Biochemist: What is the target, and where is its site?

Structural biologist: It is an inclusion body protein from Gammaproteobacteria, possibly a single domain of it. The site consists mainly of strands and neighbouring loops.

Biochemist: The target sequence is: MTSEPIKSPSSSVAAANNVLLIVDAESLLEKYPTPSMEAEKPTTISDGFIFVASGPPSEKNAKNDSKLTLTASNGKTFHIRGRTVSLIAEHSVVFYDMAVGDTKVLSPPKLQVSSGLTVPAPNPENPTQPGSHQADDHYWECTHLTPGVAACELSFLLVNQNCEVMGYFRWEVEVKLSA

Our starting minibinder, 67 residues long, is: GSIDVAPYTPVVFDLMRYPGGPSDETLRNLSEWLVERMGAPEKFEELKEELIKLRDRLAASGLFKFN

In silico complex, binder last:
């Protein structure tokens, strides 16, 4: 069986424009059993609950690291999305605010919502052959202005399967942008 | 296999939006993080191999070619 080689794109990297934040919602709710129910005063979380995946993998993606290194040319936009992982799919995340401490490095973030996208979904009859469904896409869009470091605060909420809010949280992260 | 990867398919699919999809290193690091959260570090190699298989099948599926 010959696996089809992934054509190696040279260095034209749409992946460098995408950041995925993967939140361990169940462990968060165990650690913070009475989190804030006020969006303006979210509970600040410790490290270790969010796995960061960005473009070409960084050596720090899998660690308890409040640092996020992005490589992009000046003027390039990038998109920050959040997802949870749940063994029984009990919770979802919505990142509802992003604050940037140095707007000379990273533009003020803008929330984007795209409706009605076809997105993949598990196929229970054959989990390795995906199906699809319709969903919205939510992401924060920022522009790399200059190399440097920006302290950022990402505010998110967790909801259960009935869209009831389980808590409001804040993740403090230092974003390093390099040329 | 003994690990059900269906809960992780949406996350892997989001990572496929990157050109070429998530690398083996990304999937290894994700698997390490996941088994730590599950309290099941002995499942690391099995989860890693299942996520790699899932990525490879998604790559072969045609859903991620430029449509």
């Amino acid at each position: 069986m010959t696996s089809e080689p992934i054509k190696s794109p040279s260095s034209s990297v749409a992946a460098a424009n995408n950041v995925l934040l993967i939140v361990d919602a169940e462990s968060l709710l165990e650690k913070y059993p009475t989190p804030s129910m006020e969006a303006e005063k979210p509970t600040t979380i410790s490290d270790g609950f969010i796995f960061v995946a960005s473009g070409p993998p960084s050596e720090k993606n899998a660690k308890n690291d409040s640092k996020l290194t992005l490589t992009a040319s000046n003027g390039k936009t990038f998109h920050i999305r959040g997802r949870t992982v749940s063994l029984i799919a009990e919770h979802s995340v919505v990142f509802y605010d992003m604050a940037v401490g140095d707007t000379k490095v990273l533009s003020p973030p803008k929330l984007q919502v795209s409706s009605g996208l076809t997105v993949p979904a598990p196929n229970p009859e054959n989990p390795t052959q995906p199906g699809s469904h319709q969903a919205d896409d939510h992401y924060w869009e920022c522009t790399h202005l200059t190399p440097g470091v920006a302290a950022c605060e990402l505010s998110f909420l967790l909801v259960n399967q009935n869209c009831e809010v389980m808590g409001y949280f804040r993740w403090e992260v230092e974003v390093k942008l390099s040329a | 296999g003994s690990i059900d990867v269906a809960p992780y398919t949406p996350v892997v699919f989001d990572l496929m939006r990157y050109p070429g999809g998530p690398s083996d290193e990304t999937l290894r690091n994700l698997s390490e993080w996941l088994v730590e959260r599950m309290g099941a570090p002995e499942k690391f190699e099995e989860l890693k191999e299942e996520l790699i298989k899932l990525r490879d099948r998604l790559a072969a599926s045609g859903l991620f070619k430029f449509n």

How should I read the results?

Structural biologist: Structures and binding effects alike are computed, not measured, and may be mistaken.

Biochemist: Trial 1 makes N29→R/L34→Y in the binder's second helix. What do those residues touch?

Structural biologist: The starting design has no reliable placement on the target, so I cannot say. Predicted affinity decreases with these mutations. The placement stays uncertain, leaving no contacts to explain why.

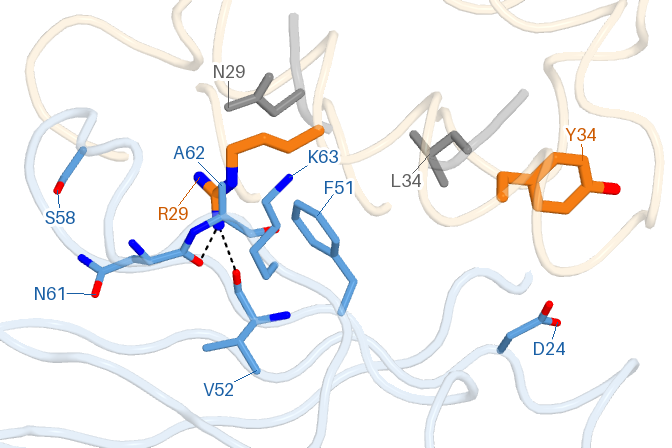
Binder mutations N29→R/L34→Y near target D24, F51 and K63, with old side chains gray, new ones orange and target residues blue. Each close-up shows one of several predicted models, with close polar atoms joined by dashes; the text follows the consensus of the predictions, so the two can differ.

Biochemist: And trial 2, V11→F/Y18→P in the first helix with W33→R in the second?

Structural biologist: The original contacts are again unknown. This variant scores below the start and remains unplaced. Proline may disturb the helix, but its effect is not isolated.

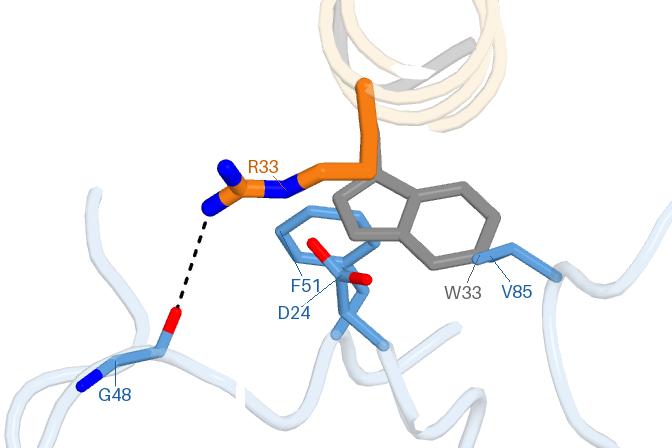
An overlay of binder W33→R near target D24, G48, F51 and V85.

Biochemist: Trial 3 puts L30→F/E32→R in the second helix. What happens?

Structural biologist: Predicted affinity is essentially unchanged, with no trustworthy contacts before or after. We keep the starting design.

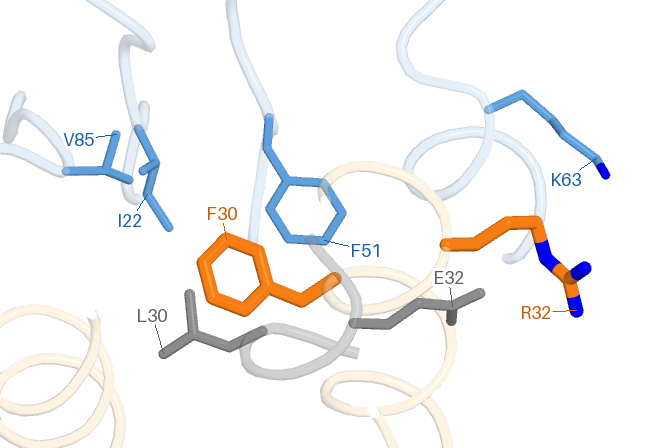
Binder L30→F/E32→R beside target I22, F51, K63 and V85.

Biochemist: What about S2→P, in a loop, in trial 4?

Structural biologist: It scores about level with the start and is not kept. The binder's position is still unresolved.

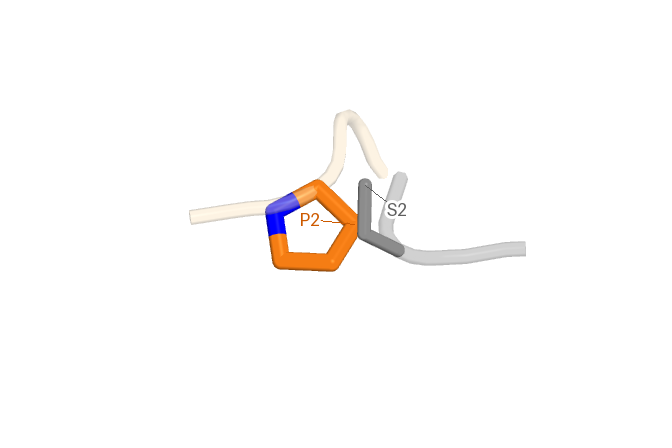
Binder S2→P, with no target residue close enough to draw.

Biochemist: Trial 5 makes L15→G in the first helix. How does that fare?

Structural biologist: The leucine has no assignable partners. Removing it is predicted to improve binding, giving a new best design so far. The binder now has a defined pose, with G15 just grazing target L20. Perhaps leucine's branched side chain fits poorly there.

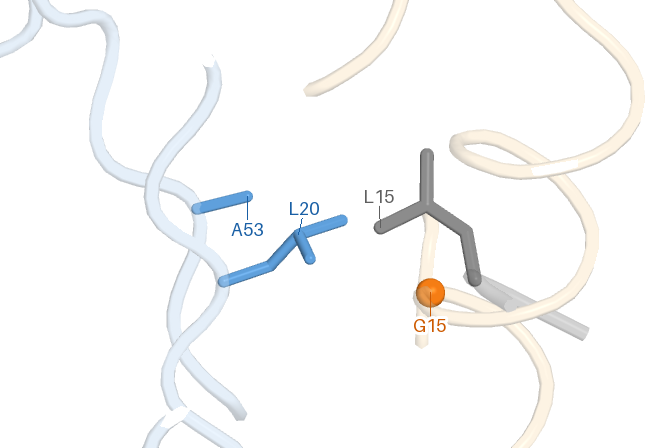
Binder L15→G next to target L20 and A53.

Biochemist: Trial 6 adds V11→I/W33→F to that design. Where do they sit?

Structural biologist: Binder V11 rests against target I22 and R83, and binder W33 against target I22, D24, F49, I50 and F51. Predicted affinity is lower, and the pose becomes uncertain. Isoleucine may crowd its neighbours, or phenylalanine may cover too little of this largely hydrophobic patch.

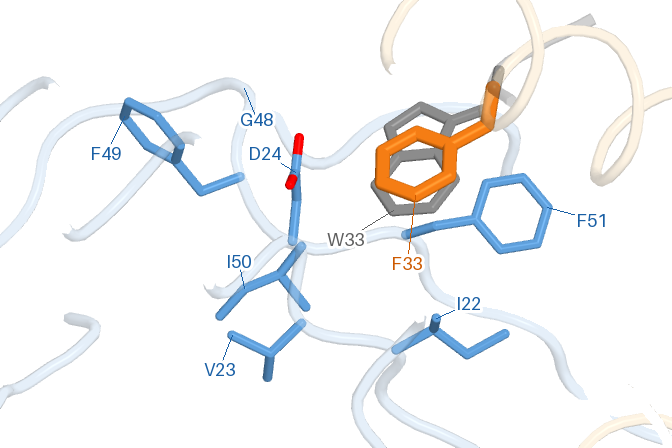
Binder W33→F among target I22, D24, F49, I50 and F51.

Biochemist: What does S2→P/P19→L/L30→F do in trial 7?

Structural biologist: Binder S2 and first-helix P19 make no lasting contact, while L30 meets target I22 and F51. Predicted affinity increases greatly, and all three mutations are carried forward.

In a shifted pose, L19 nestles against target N18, L20, A53 and S54, and F30 additionally reaches target V85. Binder Y18 gains a backbone hydrogen bond to target N18 and contact with R81. Binder R17 loses a salt bridge to target D137, but escapes the like charge of R81 and hydrogen-bonds to the backbone of T118. Leucine 19 plausibly contributes by adding nonpolar surface and restoring a backbone NH, though no trial tests it alone.

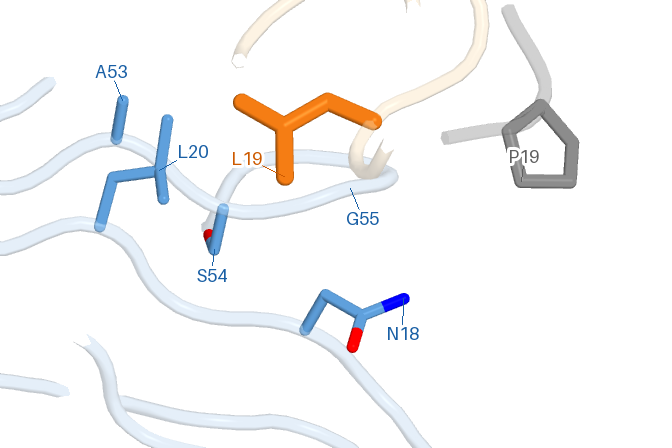
An overlay of binder P19→L near target N18, L20, A53 and S54.

Biochemist: Trial 8 is M38→R, in the second helix. What follows?

Structural biologist: M38 has no consistent target partner. The mutation is predicted to impair binding severely. R38 forms a salt bridge with target D24, but the binder moves. Although its M16 gains target L20, its P7, Y8 and T9 lose target L87, V85 and P120, respectively. The new charge pair apparently cannot repay that lost packing.

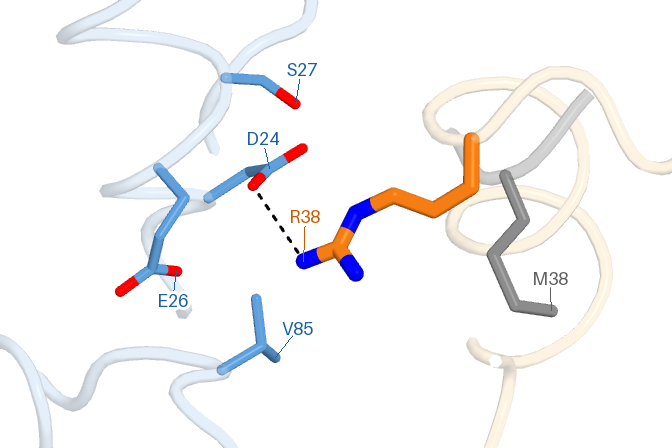
Binder M38→R near target D24, E26, S27 and V85.

Biochemist: And D14→P, in the first helix, in trial 9?

Structural biologist: D14 lies against target L20 and R83, forming a salt bridge with the arginine. Predicted affinity is far lower. Proline holds neither contact, the pose shifts, and binder V11 leaves target I22 while binder T9 and F13 leave target P120. Both the missing charge and helix distortion could contribute.

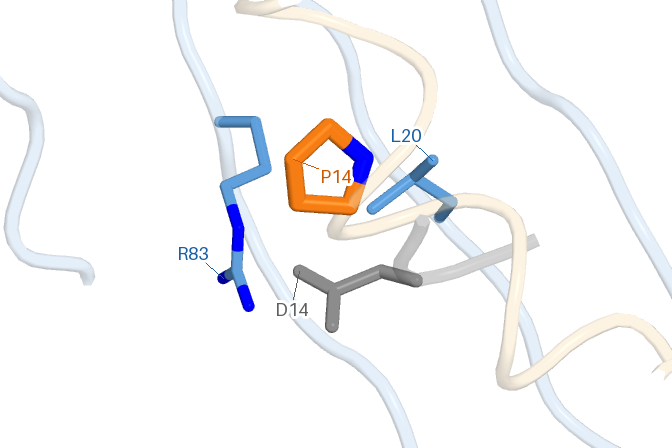
Binder D14→P beside target L20 and R83.

Biochemist: Trial 10 combines Y8→L/F30→E/F66→L. What is there beforehand?

Structural biologist: First-helix Y8 touches target V85, F30 touches target I22, F51 and V85, and loop residue F66 has no stable partner. The variant scores far below the best design so far and cannot be placed reliably. Burying glutamate among hydrophobic residues is a likely cost, although the other mutations may matter.

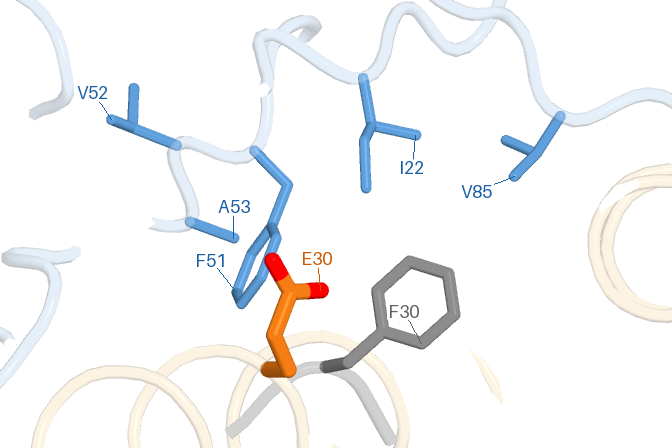
An overlay of binder F30→E near target I22, F51 and V85.

Biochemist: How about E25→N, in the second helix, in trial 11?

Structural biologist: E25 makes no persistent contact. Predicted affinity decreases. N25 makes none either, while binder Y18 gains packing with target D137, and binder V11 and L19 lose target V85 and L20, respectively. The effect seems indirect, and local contacts do not explain it.

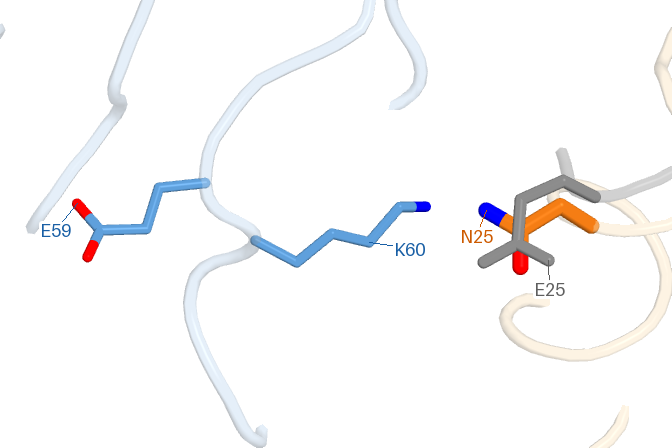
Binder E25→N near target E59 and K60.

Biochemist: Trial 12 makes F13→I/M16→T/T26→S. What is the result?

Structural biologist: In the first helix, F13 leans on target P120 and M16 has no regular partner. Second-helix T26 brushes target F51 and A53. Together the mutations are predicted to diminish binding sharply, and no dependable pose remains. Two new beta-branched residues might strain the first helix, but the cause is unresolved.

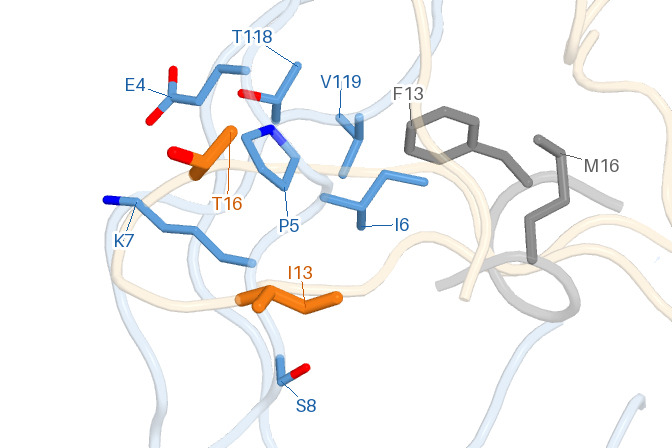
An overlay of binder F13→I/M16→T near target I6, K7, T118 and V119.

Biochemist: What about Y18→Q in trial 13?

Structural biologist: Binder Y18 packs against target N18 and R81, and hydrogen-bonds to D137 and, through the backbone, to N18. Predicted affinity is much lower. Glutamine keeps the backbone bond and R81 contact but loses the D137 bond, and the shifted binder gives up packing at target V85 and P120. The aromatic ring and its hydroxyl probably help hold the pose.

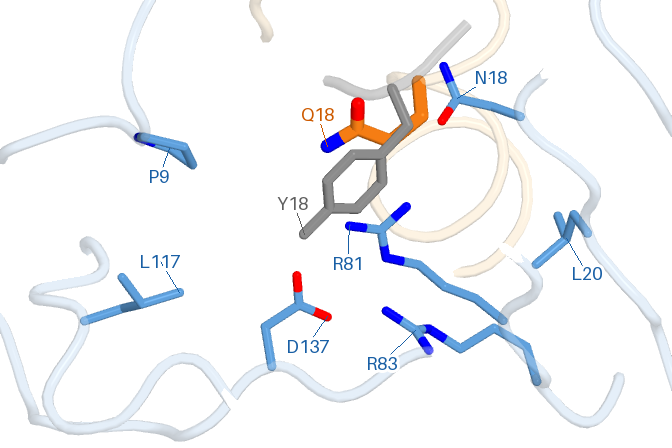
Binder Y18→Q among target N18, R81, R83 and D137.

Biochemist: Trial 14 pairs F13→E/G15→M. How does it compare?

Structural biologist: F13 sits on target P120, and G15 skims target L20. Predicted affinity is higher, making this the best design so far. E13 has no firm contact, while M15 lightly touches target L20, I22, F51 and A53. Binder T9 loses target P120, and binder R17 its bond to target T118.

Flexible methionine may fit where branched leucine does not, so position 15 need not be tiny. Either mutation could account for the gain, however.

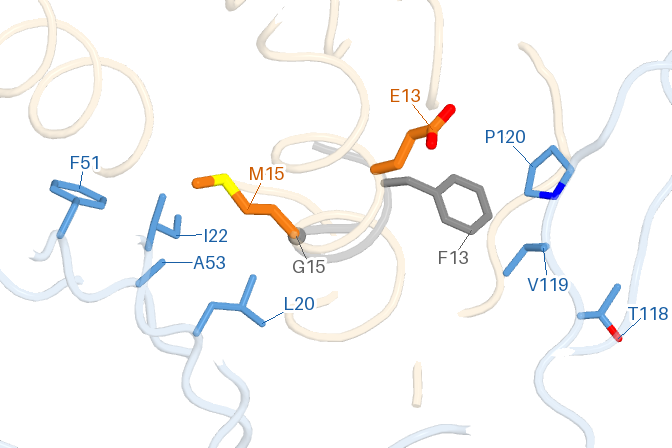
Binder F13→E/G15→M near target L20, I22, F51, A53 and P120.

Biochemist: And R37→K, in the second helix, in trial 15?

Structural biologist: R37 forms a salt bridge with target D24, hydrogen-bonds to the backbone of G48 and rests on F49. Predicted affinity stays about the same, so arginine remains. Lysine keeps the G48 bond and touches D24 without the salt bridge, while binder F30 loses target V85. Either long, positive side chain seems acceptable.

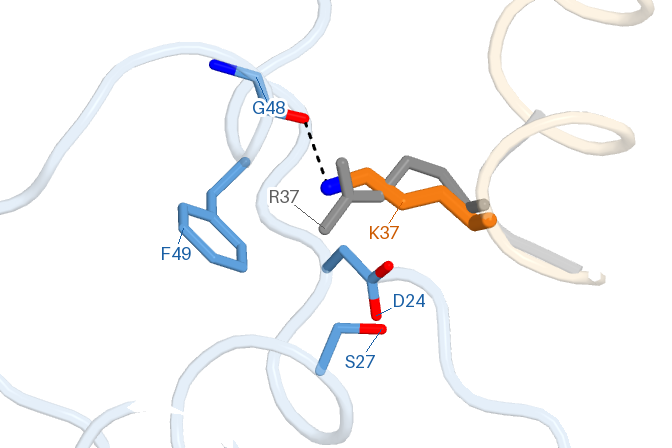
Binder R37→K beside target D24, S27, G48 and F49.

Biochemist: Trial 16 makes Y18→I/L19→F/W33→F. What changes?

Structural biologist: Y18 engages target N18, R81 and D137, and L19 meets target N18, L20, A53 and S54. W33 spans target I22, D24, F49, I50, F51 and V85 and hydrogen-bonds to the backbone of G48. The combination is predicted to impair binding.

F19 keeps leucine's partners, but I18 retains only packing with target N18. F33 loses target I22, V85 and the G48 bond, for which it lacks tryptophan's ring NH. Binder E32 also loses its salt bridge to target K63. Positions 18 and 33 are the likelier causes, though neither is isolated.

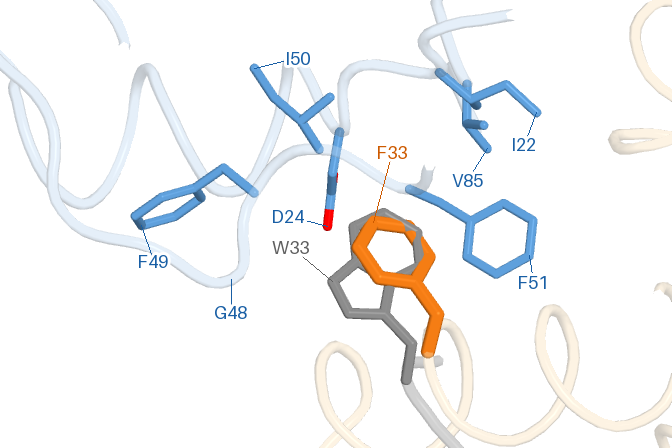
Binder W33→F among target I22, D24, G48, F49, F51 and V85.

Biochemist: What does E25→I/N67→W do in trial 17?

Structural biologist: E25 only grazes target E59, and N67, in the binder's terminal loop, has no sustained contact. Predicted affinity decreases steeply, and the placement becomes unreliable. Such sparse contacts offer no explanation.

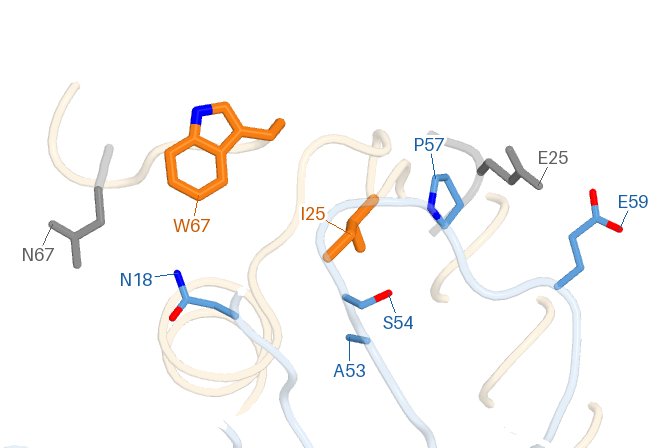
An overlay of binder E25→I/N67→W near target N18, S54, P57 and E59.

Biochemist: Which design is best overall?

Structural biologist: The one from trial 14, which carries S2→P/F13→E/L15→M/P19→L/L30→F relative to the start. Its predicted affinity is far higher than the starting design's, and its interface is confidently modelled.

Its sequence is: GPIDVAPYTPVVEDMMRYLGGPSDETLRNFSEWLVERMGAPEKFEELKEELIKLRDRLAASGLFKFN

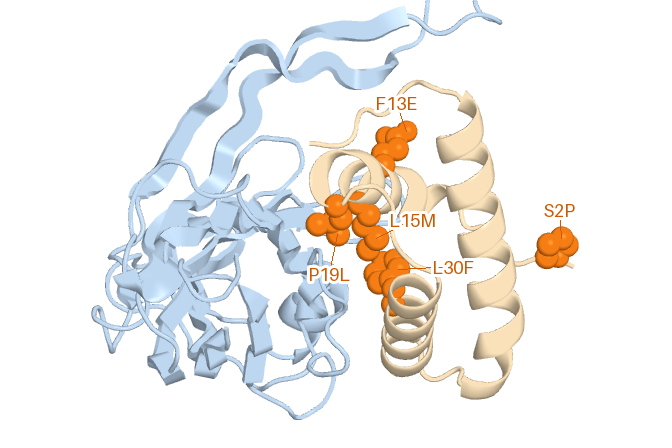
The final complex, with the target pale blue, the binder pale orange and side chains that differ from the start as orange spheres.

Biochemist: So what does this target want from a binder?

Structural biologist: The predictions favor a hydrophobic centre, with binder F30 and W33 covering target I22, F51 and V85, and a nonpolar residue such as leucine at 19 against target L20 and A53. Binder P7, V11, N29 and L63 add packing on target L87, I22, F51 and P120, respectively. Position 15 accommodates glycine or methionine.

Around that centre they favor matched polar partners: tyrosine at 18 for target N18, R81 and D137, aspartate at 14 for target R83, and arginine or lysine at 37 for target D24 and G48. Binder E32 also pairs with target K63, though its importance is less clear.

They argue against proline at 14, glutamine at 18 and arginine at 38, and for keeping glutamate at 25 despite its scant contact. Less certainly, because those mutations come in combinations, they also discourage putting a charge at 30 or replacing the tryptophan at 33.